# Changing a Nanobody Against an AIG2-like Gamma-Glutamyl Cyclotransferase, Step by Step

The target is an AIG2-like gamma-glutamyl cyclotransferase from Alkalimonas; the sequence shown may be one domain of it. The binder is a nanobody, a single antibody domain with three variable loops (CDR1 to CDR3) on a framework.

Target sequence: MVSLTLWLLWLWWPAPFFFTPDESVEYQQPSYQLFAYGTLRNRFVRKLVTGGDVKVTVDELAGFEREGLNIVANEAAVTVGVRMQVSKRQMQRLDRYERLGLRYCRFQVFLTSGEQAWVYQRLNGEGCEQQQQ

Starting binder sequence: QVQLAESGGGLVQPGGSLRLSCSASGGISSNYAVGWYRQAPGKQRELVASITGFNGDRTNYADSVKGRFTISRDNVEKRVYLEMNNLKPEDTAVYYCNALDRYGSYWGQGTQVTVSS

The two are predicted to dock like this:
């Protein structure tokens, strides 16, 4: 019989240590606000990734156009999505799910509601710091 | 510790112009974003303009200020400007800058703008 602890370690094994190719990520705040335009809009995906039933509010991000599971700058476009408050631990899980520094970068934005949020954008191959210039 | 300071507020007649400035000190990261908010008496704070350093400077404006307000950024001096033209009495408010970088969110103390004849 496999213990719950061993099963949980197996699920997280591909990322057992804190590692990022750009810079060490620090989680100094008790909670974070995220804007999601892709798979995290689905309630089932959110529950699996965050481990909880995180409530969402519809919001918009101006100046970006959604292309599949990515956003690209387009001054005339608005991307519809959801914003959510997540705990520090949930933010760490989201960064692993998005493979922060390997597949996605994240940056802070102003939503049309006036809320500030983190948003993930697909890495373009230059590294997250360079991509966000 | 990142610190923001607003300046440039004051009293102006309708149709007049003001330029607000928001300066950042204390080591804000190079890819910071700035939003200008305003709060009139008895009203909720609202976002009026924003600028981000993502793929160059991207700007966005509230509908009530489009065509009249222009936001810009000087990355060398770590300053952000809000040029306010054709000011109206309904633009009267305390204006706050909010800066966002990879580490946090920072607010200034605010500067009063009063548009009155």
């Amino acid at each position: 019989m496999v213990s719950l602890t061993l099963w949980l370690l197996w699920l997280w094994w591909p990322a057992p240590f804190f590692f990022t190719p750009d810079e060490s990520v620090e989680y100094q705040q008790p909670s974070y606000q995220l804007f999601a335009y892709g798979t995290l809009r689905n309630r089932f995906v959110r529950k699996l990734v965050t481990g909880g039933d995180v409530k969402v509010t519809v919001d918009e991000l101006a100046g970006f156009e959604r292309e599949g599971l990515n956003i690209v700058a387009n001054e005339a476009a608005v991307t519809v999505g959801v914003r959510m408050q997540v705990s520090k631990r949930q933010m760490q899980r989201l960064d692993r799910y998005e493979r922060l520094g390997l597949r996605y970068c994240r940056f802070q934005v102003f939503l049309t509601s006036g809320e500030q949020a983190w948003v993930y954008q697909r890495l373009n191959g230059e590294g997250c710091e360079q991509q966000q210039q | 510790q990142v610190q923001l300071a607003e300046s440039g507020g004051g009293l102006v007649q309708p149709g007049g112009s003001l330029r607000l400035s928001c300066s950042a000190s204390g080591g804000i990261s190079s890819n910071y974003a700035v939003g200008w908010y305003r709060q009139a008496p008895g009203k909720q704070r609202e976002l009026v303009a924003s600028i981000t350093g993502f793929n160059g400077d991207r700007t966005n404006y509230a509908d009530s200020v489009k065509g009249r307000f222009t936001i810009s950024r000087d990355n060398v001096e770590k300053r952000v400007y809000l040029e306010m033209n054709n000011l109206k009495p309904e633009d009267t408010a305390v204006y706050y800058c909010n800066a966002l970088d990879r580490y946090g969110s920072y607010w200034g103390q605010g500067t009063q703008v009063t548009v009155s004849s």

Residues are numbered sequentially along each chain as shown. Every structure and every effect on binding described here is a model's reasonable guess, not a laboratory measurement.

The site on the target is mostly strand surface. Its greasy part includes Phe64, Ala73, Phe107, Val109 and Phe110, and its polar rim includes Gln108, Gln116, Glu129, Gln132 and Gln133. In the starting model, the binder's Tyr37, Leu47, Ser50, Asn98 and Leu100 all touch target Phe110. Binder Phe54 lies against target Phe64, Phe107 and Gln132, Arg58 against Ala73, and Arg102 forms a salt bridge with Glu129. The side chain of binder Asn31 hydrogen-bonds to the backbone of target Gln132.

Each step makes one or two changes to the best design so far. Try to guess each outcome before reading on.

Step 1. The changes are histidine in place of Arg58 (CDR2) and tryptophan in place of Asp101 (CDR3). Predicted binding is much weaker, so the starting design stays. Arg58 had rested on target Ala73, while the backbone of Asp101 hydrogen-bonded to target Gln108. With both replaced, the model finds no dependable placement for the binder. The bulk of tryptophan may be hard to fit, but the pair cannot be separated.

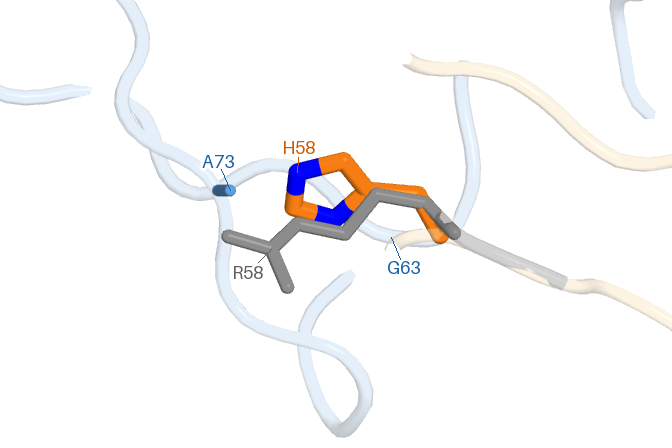
Histidine in place of binder Arg58, laid onto the earlier design's pose near target Gly63 and Ala73, with the old side chain gray, the new one orange and the target's residues blue. Here and below, any dashes link polar atoms that lie close in one sampled model; the text follows the consensus of the predictions, so the two can differ.

Step 2. Here lysine replaces Phe54 (CDR2) and aspartate replaces Gly104 (CDR3). The two together are predicted to impair binding, and the starting design is kept. Lysine gives up target Phe64 and Phe107 and keeps only Gln132. Residue 104 still hydrogen-bonds through its backbone to target Gln108. New hydrogen bonds from Arg58, Arg102 and Ser105 do not rescue the prediction. A likely factor is that a charged chain suits the greasy patch poorly.

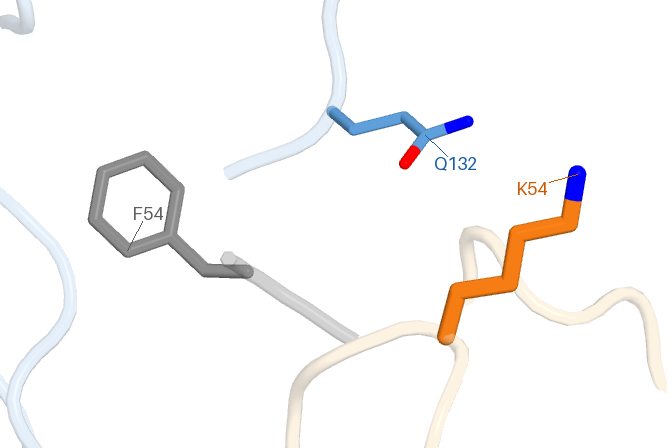
Lysine in place of binder Phe54, with the old binder laid onto the new pose, near target Gln132.

Step 3. Asparagine takes the place of Gly53, in CDR2. The modelled interface improves, and this becomes the best design so far. Glycine, with no side chain, came only marginally near target Gln132; asparagine rests against it. Nearby, Phe54 now reaches target Val72 and Ala73, and Asn60 reaches Ala62, though Phe54 leaves Gln132 and the salt bridge from Arg102 to Glu129 disappears. A small polar side chain plausibly suits the polar glutamine.

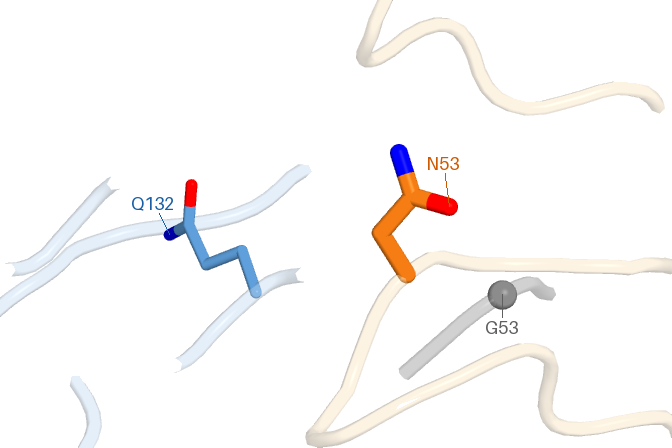
Asparagine in place of binder Gly53, near target Gln132.

Step 4. Tyrosine replaces the new Asn53, and threonine replaces Ser105 (CDR3). The predicted effect is strongly negative, and the design with Asn53 is retained. Tyr53 leaves target Gln132 for Gln133, while residue 105 stays at the margin of the interface. The Arg102 salt bridge returns, but Tyr37 loses target Gly114, Thr52 loses Phe110 and Asn60 loses Ala62. Tyrosine's size may disturb the neighbouring contacts, though threonine could share the blame.

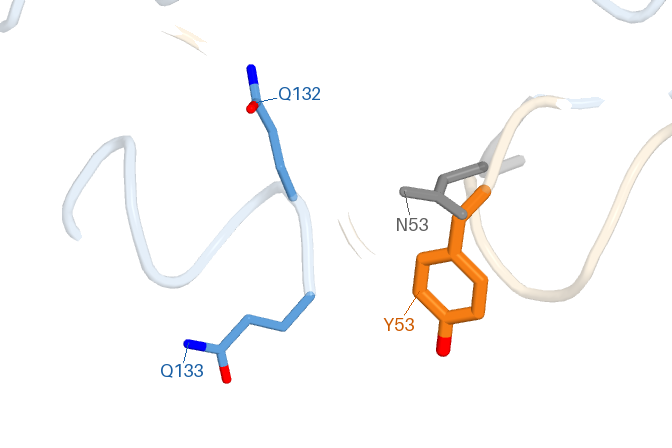
Tyrosine in place of binder Asn53, with the old binder laid onto the new pose, near target Gln132 and Gln133.

Step 5. Tryptophan goes in for Phe54, and glutamate for Leu100 (CDR3). Together they are predicted to be highly deleterious; neither is carried forward. In the best design so far, Phe54 touches target Phe64, Ile71, Val72, Ala73, Phe107 and Gln121, and Leu100 touches Gln108, Phe110 and Gln116. The altered binder has no reliable modelled position. Glutamate's negative charge is a poor match for Phe110, but the larger ring at 54 may also contribute.

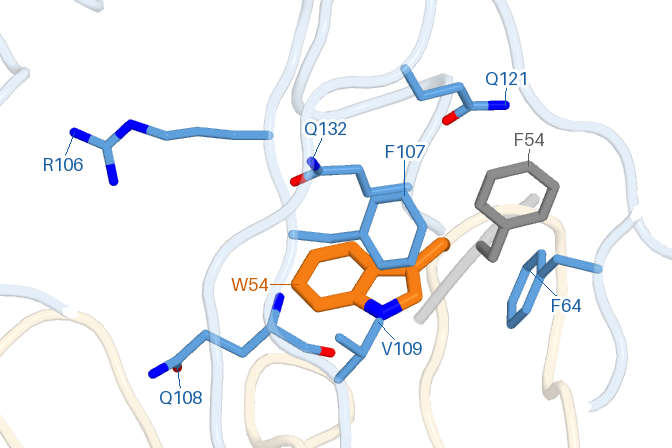
Tryptophan in place of binder Phe54, laid onto the earlier design's pose, near target Phe64, Phe107 and Gln121.

Step 6. Two CDR1 residues, Ala33 and Val34, both become leucine. Predicted binding is much weaker, and the best design so far does not change. Ala33 sits directly on target Phe110, and Val34 lies just within its reach. After the changes, the model cannot place the binder with confidence. The added bulk may be too much for a closely packed spot, though which leucine matters more is unknown.

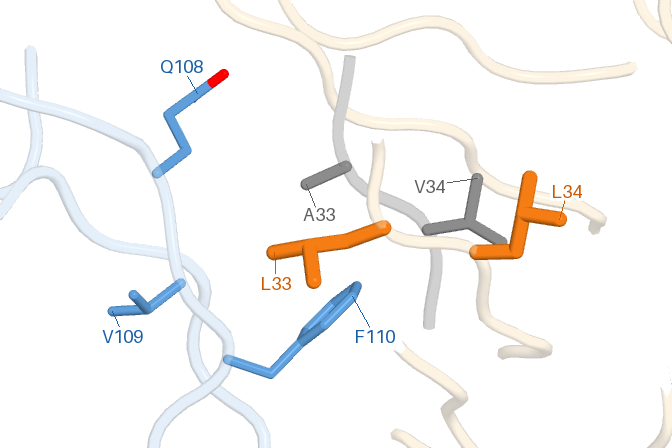
Leucine in place of binder Ala33 and Val34, near target Gln108, Val109 and Phe110.

Step 7. Aspartate replaces Asn31 (CDR1), and tyrosine replaces Phe54. The pair is predicted to impair binding, so Asn31 and Phe54 remain. Tyr54 keeps target Phe64, Ala73, Phe107 and Gln121 and adds a hydrogen bond to Gln121, but loses Ile71 and Val72. Asp31 stays at the edge of Gln132, and Arg58 comes away from Ala73. Tyrosine's added polarity may cost something beside greasy residues, but aspartate's share is unresolved.

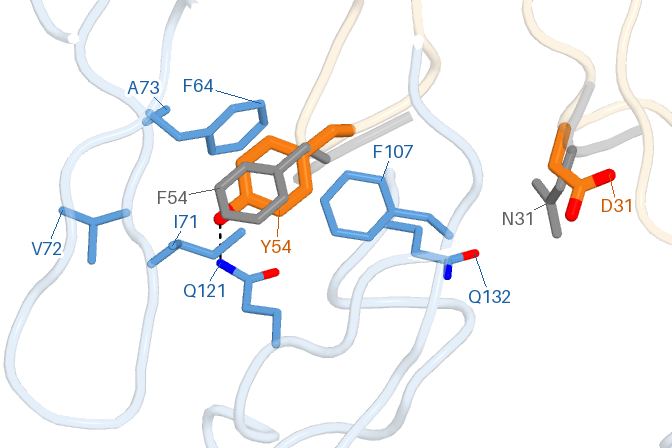
Tyrosine in place of binder Phe54 and aspartate in place of Asn31, near target Phe64, Phe107, Gln121 and Gln132.

Step 8. Methionine replaces Gly35 (CDR1), while tyrosine again replaces Asn53. The modelled interface deteriorates badly, and both changes are dropped. Gly35 lies close to target Phe110 without firmly packing there; Asn53 rests on Gln132. No trustworthy arrangement emerges for the new pair. Both replacements add considerable bulk, a plausible common problem, but the test does not divide the loss between them.

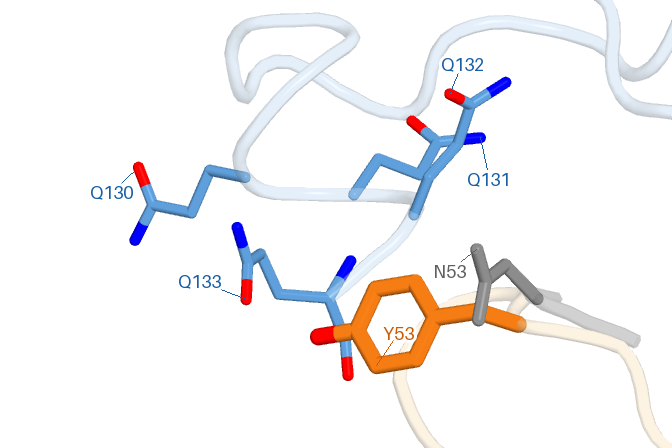
Tyrosine in place of binder Asn53, laid onto the earlier design's pose, near target Gln131, Gln132 and Gln133.

Step 9. Arginine stands in for Phe54, and tyrosine for Asn55, both in CDR2. Predicted binding is weaker, and the best design so far is unchanged. Arg54 keeps target Phe107 and gains Gln131, with hydrogen bonds to Gln121 and to the backbone of Gln131, but it gives up the other greasy contacts. Residue 55 exchanges a backbone-to-backbone hydrogen bond with Gln131 for packing on Ala73, and the whole binder shifts. New polar bonds may not repay the lost greasy contact.

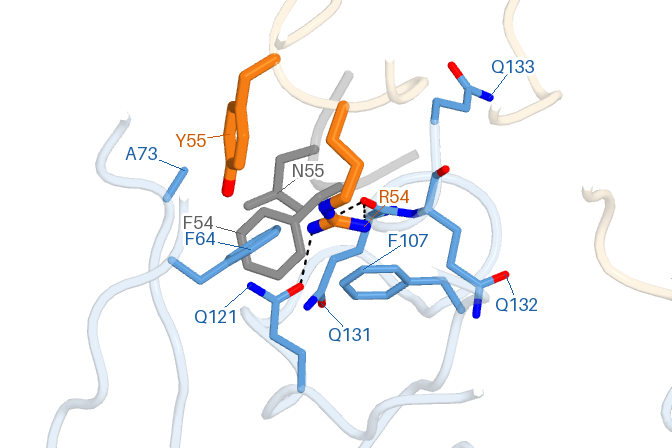
Arginine in place of binder Phe54 and tyrosine in place of Asn55, near target Ala73, Phe107, Gln121 and Gln131.

Step 10. Valine replaces both Asn31 and Thr52, the latter in CDR2. The predicted effect is negative, and neither valine is kept. Val31 has no lasting contact with the target, and Val52 only grazes Phe110, where Thr52 had packed. Tyr32 gains contact with target Gln108, but Phe54 loses Val72 and Ala73. Removing two polar side chains may be unhelpful here, though their effects are not separated.

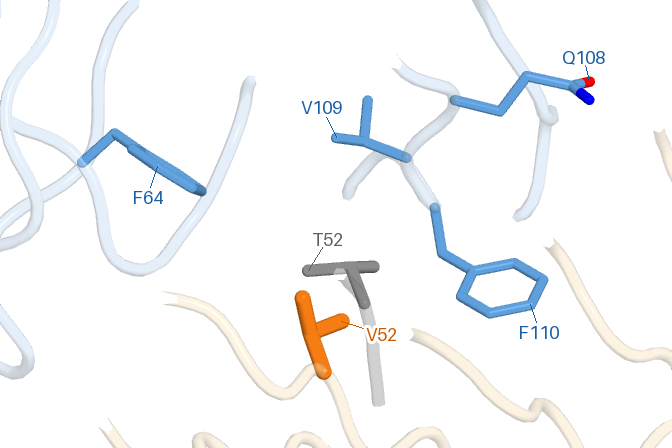
Valine in place of binder Thr52, near target Phe64, Val109 and Phe110.

Step 11. Isoleucine replaces Ala33 alone. It is predicted to be strongly deleterious, so alanine stays. Ile33 still packs on target Phe110 and even adds Val109, yet the binder shifts: Tyr37 loses Gly114, Thr52 loses Phe110 and Phe54 loses Val72. The simplest inference is size: a larger side chain gains contact locally but pushes its neighbours out of place.

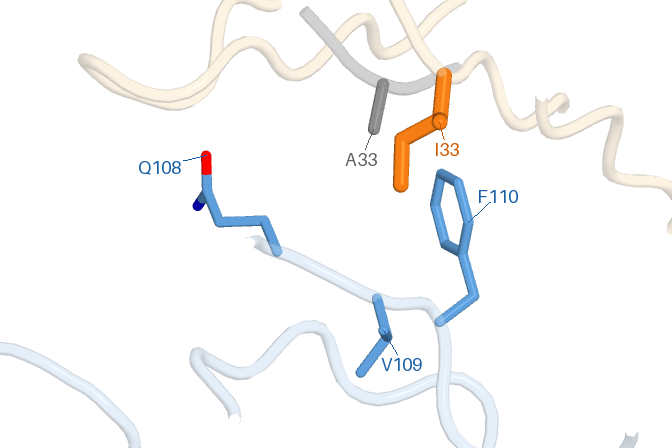
Isoleucine in place of binder Ala33, near target Gln108, Val109 and Phe110.

Step 12. Alanine replaces Asn53, and serine replaces Gly104. Together they make predicted binding much weaker, and Asn53 and Gly104 are retained. Ala53 has no steady partner on the target, whereas Asn53 packed on Gln132. Ser104 remains marginal, near target Gln29 and Gln108. Tyr37, Thr52 and Asn60 also lose contacts. Losing the polar amide at 53 may matter, but serine's part is unknown.

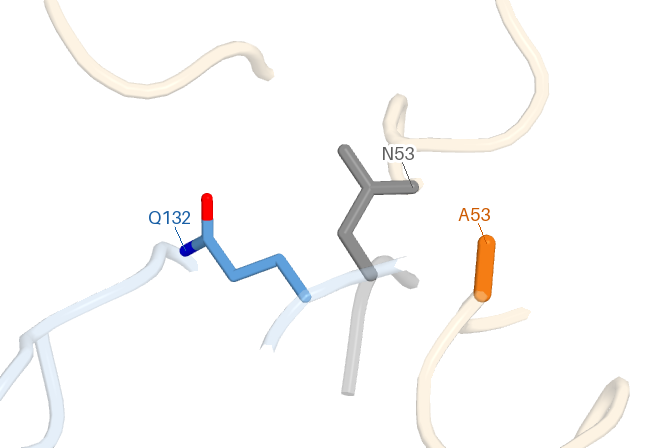
Alanine in place of binder Asn53, near target Gln132.

Step 13. Histidine replaces Leu100 on its own. The modelled interface deteriorates sharply, and leucine remains. His100 touches the same target residues as before, Gln108, Phe110 and Gln116, so direct contacts do not explain the size of the drop. Elsewhere, Tyr37 loses Gly114 and Phe54 loses Val72. Histidine is more polar than leucine, which may suit Phe110 less well.

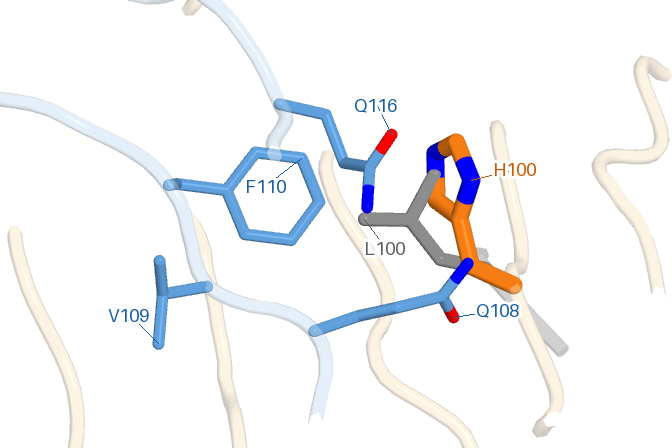
Histidine in place of binder Leu100, near target Gln108, Val109, Phe110 and Gln116.

Step 14. Histidine replaces Thr52. The change is predicted to be about neutral, and the best design so far stands. His52 keeps target Phe110, adds Val109, and its side chain hydrogen-bonds to the backbone of Phe110. The binder shifts, however: Tyr37 loses Gly114, and Phe54 loses Val72 and Gln121. The gains and losses may roughly cancel.

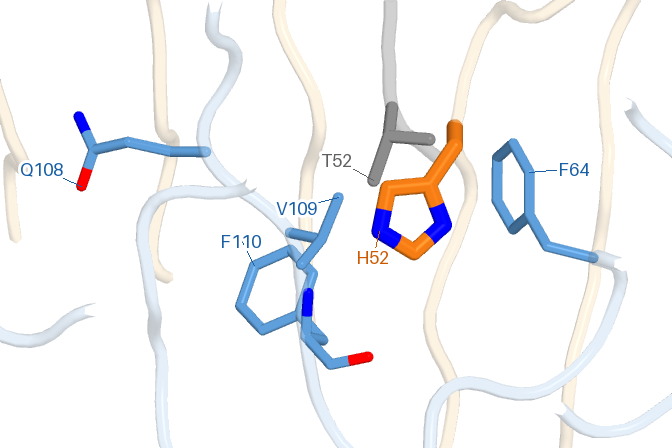
Histidine in place of binder Thr52, near target Phe64, Val109 and Phe110.

Step 15. Isoleucine replaces Ser50 (CDR2), and glycine replaces Ser105. Binding is predicted to be far weaker, and both serines stay. Ser50 packs on target Phe110; Ser105 only skirts Gln29. The model cannot settle on a position for the changed binder. Isoleucine's extra bulk against Phe110 is a reasonable suspect, but the glycine cannot be ruled out.

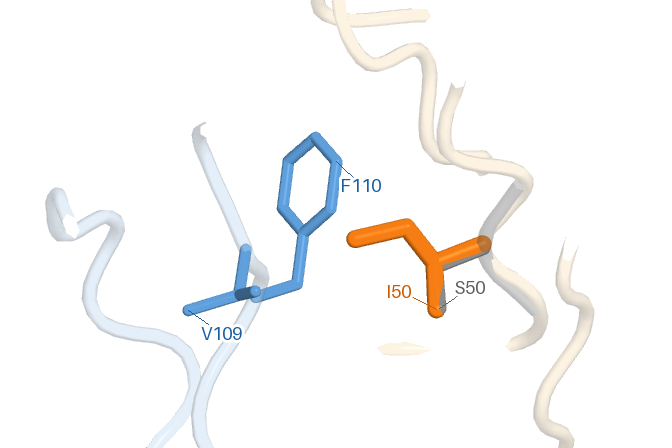
Isoleucine in place of binder Ser50, laid onto the earlier design's pose, near target Val109 and Phe110.

Step 16. Histidine replaces Thr52 once more, now alongside isoleucine in place of Arg58. The pair is predicted to improve binding, and both changes are carried forward in a new best design so far. His52 packs on target Phe64, Val109 and Phe110 and hydrogen-bonds to the backbone of Phe110. Ile58 keeps Ala73 and adds Gly63. Since His52 alone was about neutral, Ile58 probably contributes, perhaps because a greasy side chain suits Ala73; it was not tested alone.

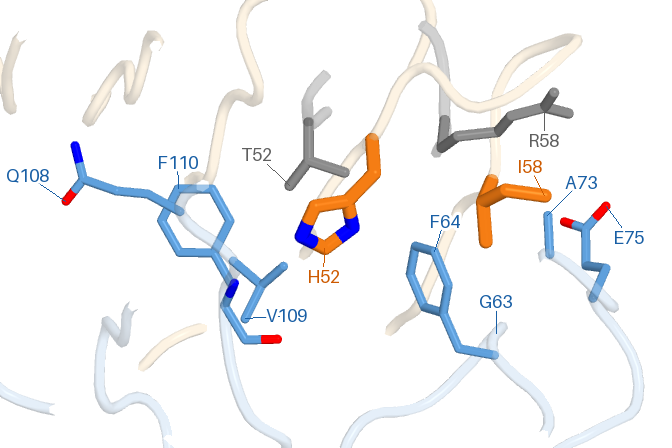
Histidine in place of binder Thr52 and isoleucine in place of Arg58, near target Gly63, Phe64, Ala73, Val109 and Phe110.

Step 17. Proline replaces Asp57, in CDR2. The predicted effect is essentially nil, and aspartate is kept. Before and after, residue 57 lies only at the fringe of target Glu75. With so little contact to gain or lose, a flat result is unsurprising.

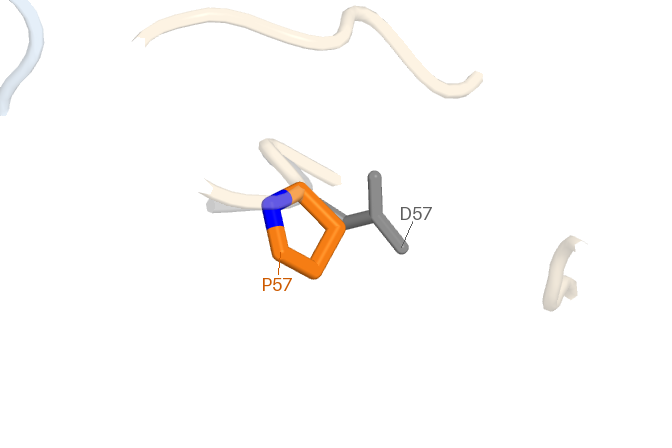
Proline in place of binder Asp57, with no target residue close enough to be drawn.

Step 18. Phenylalanine replaces His52. Predicted binding is weaker, so histidine remains. Phe52 still packs on target Phe64, Val109 and Phe110, but the hydrogen bond to the backbone of Phe110 is gone. Ser105 gains one to Gln116, evidently without compensating. Both side chains are aromatic, so the lost polar interaction is the likelier reason.

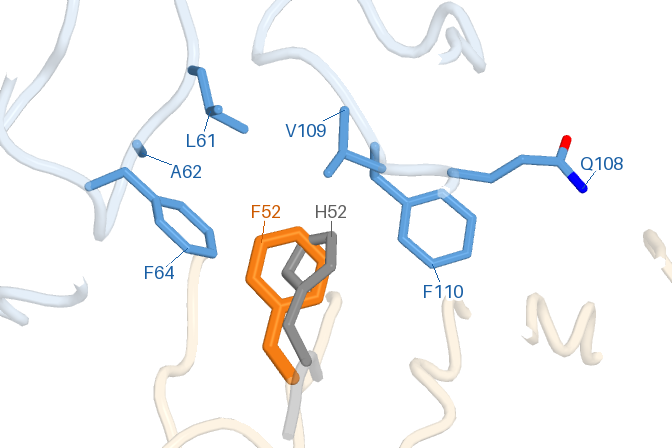
Phenylalanine in place of binder His52, near target Phe64, Val109 and Phe110.

The overall best is therefore the design from step 16, which carries His52, Asn53 and Ile58. Its binding is predicted to be far stronger than that of the starting design.

Final binder sequence: QVQLAESGGGLVQPGGSLRLSCSASGGISSNYAVGWYRQAPGKQRELVASIHNFNGDITNYADSVKGRFTISRDNVEKRVYLEMNNLKPEDTAVYYCNALDRYGSYWGQGTQVTVSS

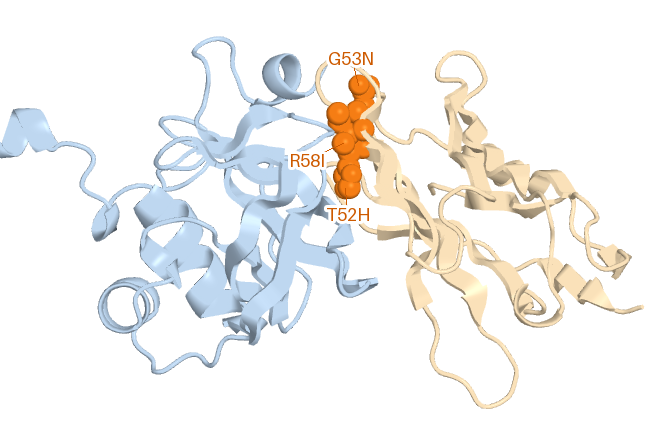
The whole final complex, with the target pale blue, the binder pale orange, and the changed side chains at 52, 53 and 58 as orange spheres.

What does this target want from a binder? The predictions favor a close, mostly greasy fit around target Phe110, framed by polar contacts. Leucine suits position 100: histidine alone is predicted to be much worse, and glutamate fails in a pair. Position 33 favors small alanine, since isoleucine alone is strongly unfavorable.

At position 52, the favored side chain touches Phe110 and is also polar. Histidine and threonine score about alike when swapped alone, phenylalanine is worse than histidine, and valine does poorly in a pair. At 58, isoleucine beside target Ala73 looks favorable, though it was tested only with His52.

Asparagine at 53 is the clearest single gain, yet its packing on Gln132 is not among the final model's main contacts, so the reason remains tentative. Tyrosine and alanine there appear only in losing pairs. Phenylalanine at 54 is likewise favored over lysine, tryptophan, tyrosine and arginine, always with a second change present. Keeping Asn31, Ser50 and Gly104 is the cautious choice, because their replacements were also tested only in pairs.

The final model also keeps Arg102 paired with target Glu129, and Tyr37 and Asn98 hydrogen-bonded to Gln116. What the predictions advise against is added bulk close to Phe110, charge on the greasy patch, and judging a change by its new contacts alone.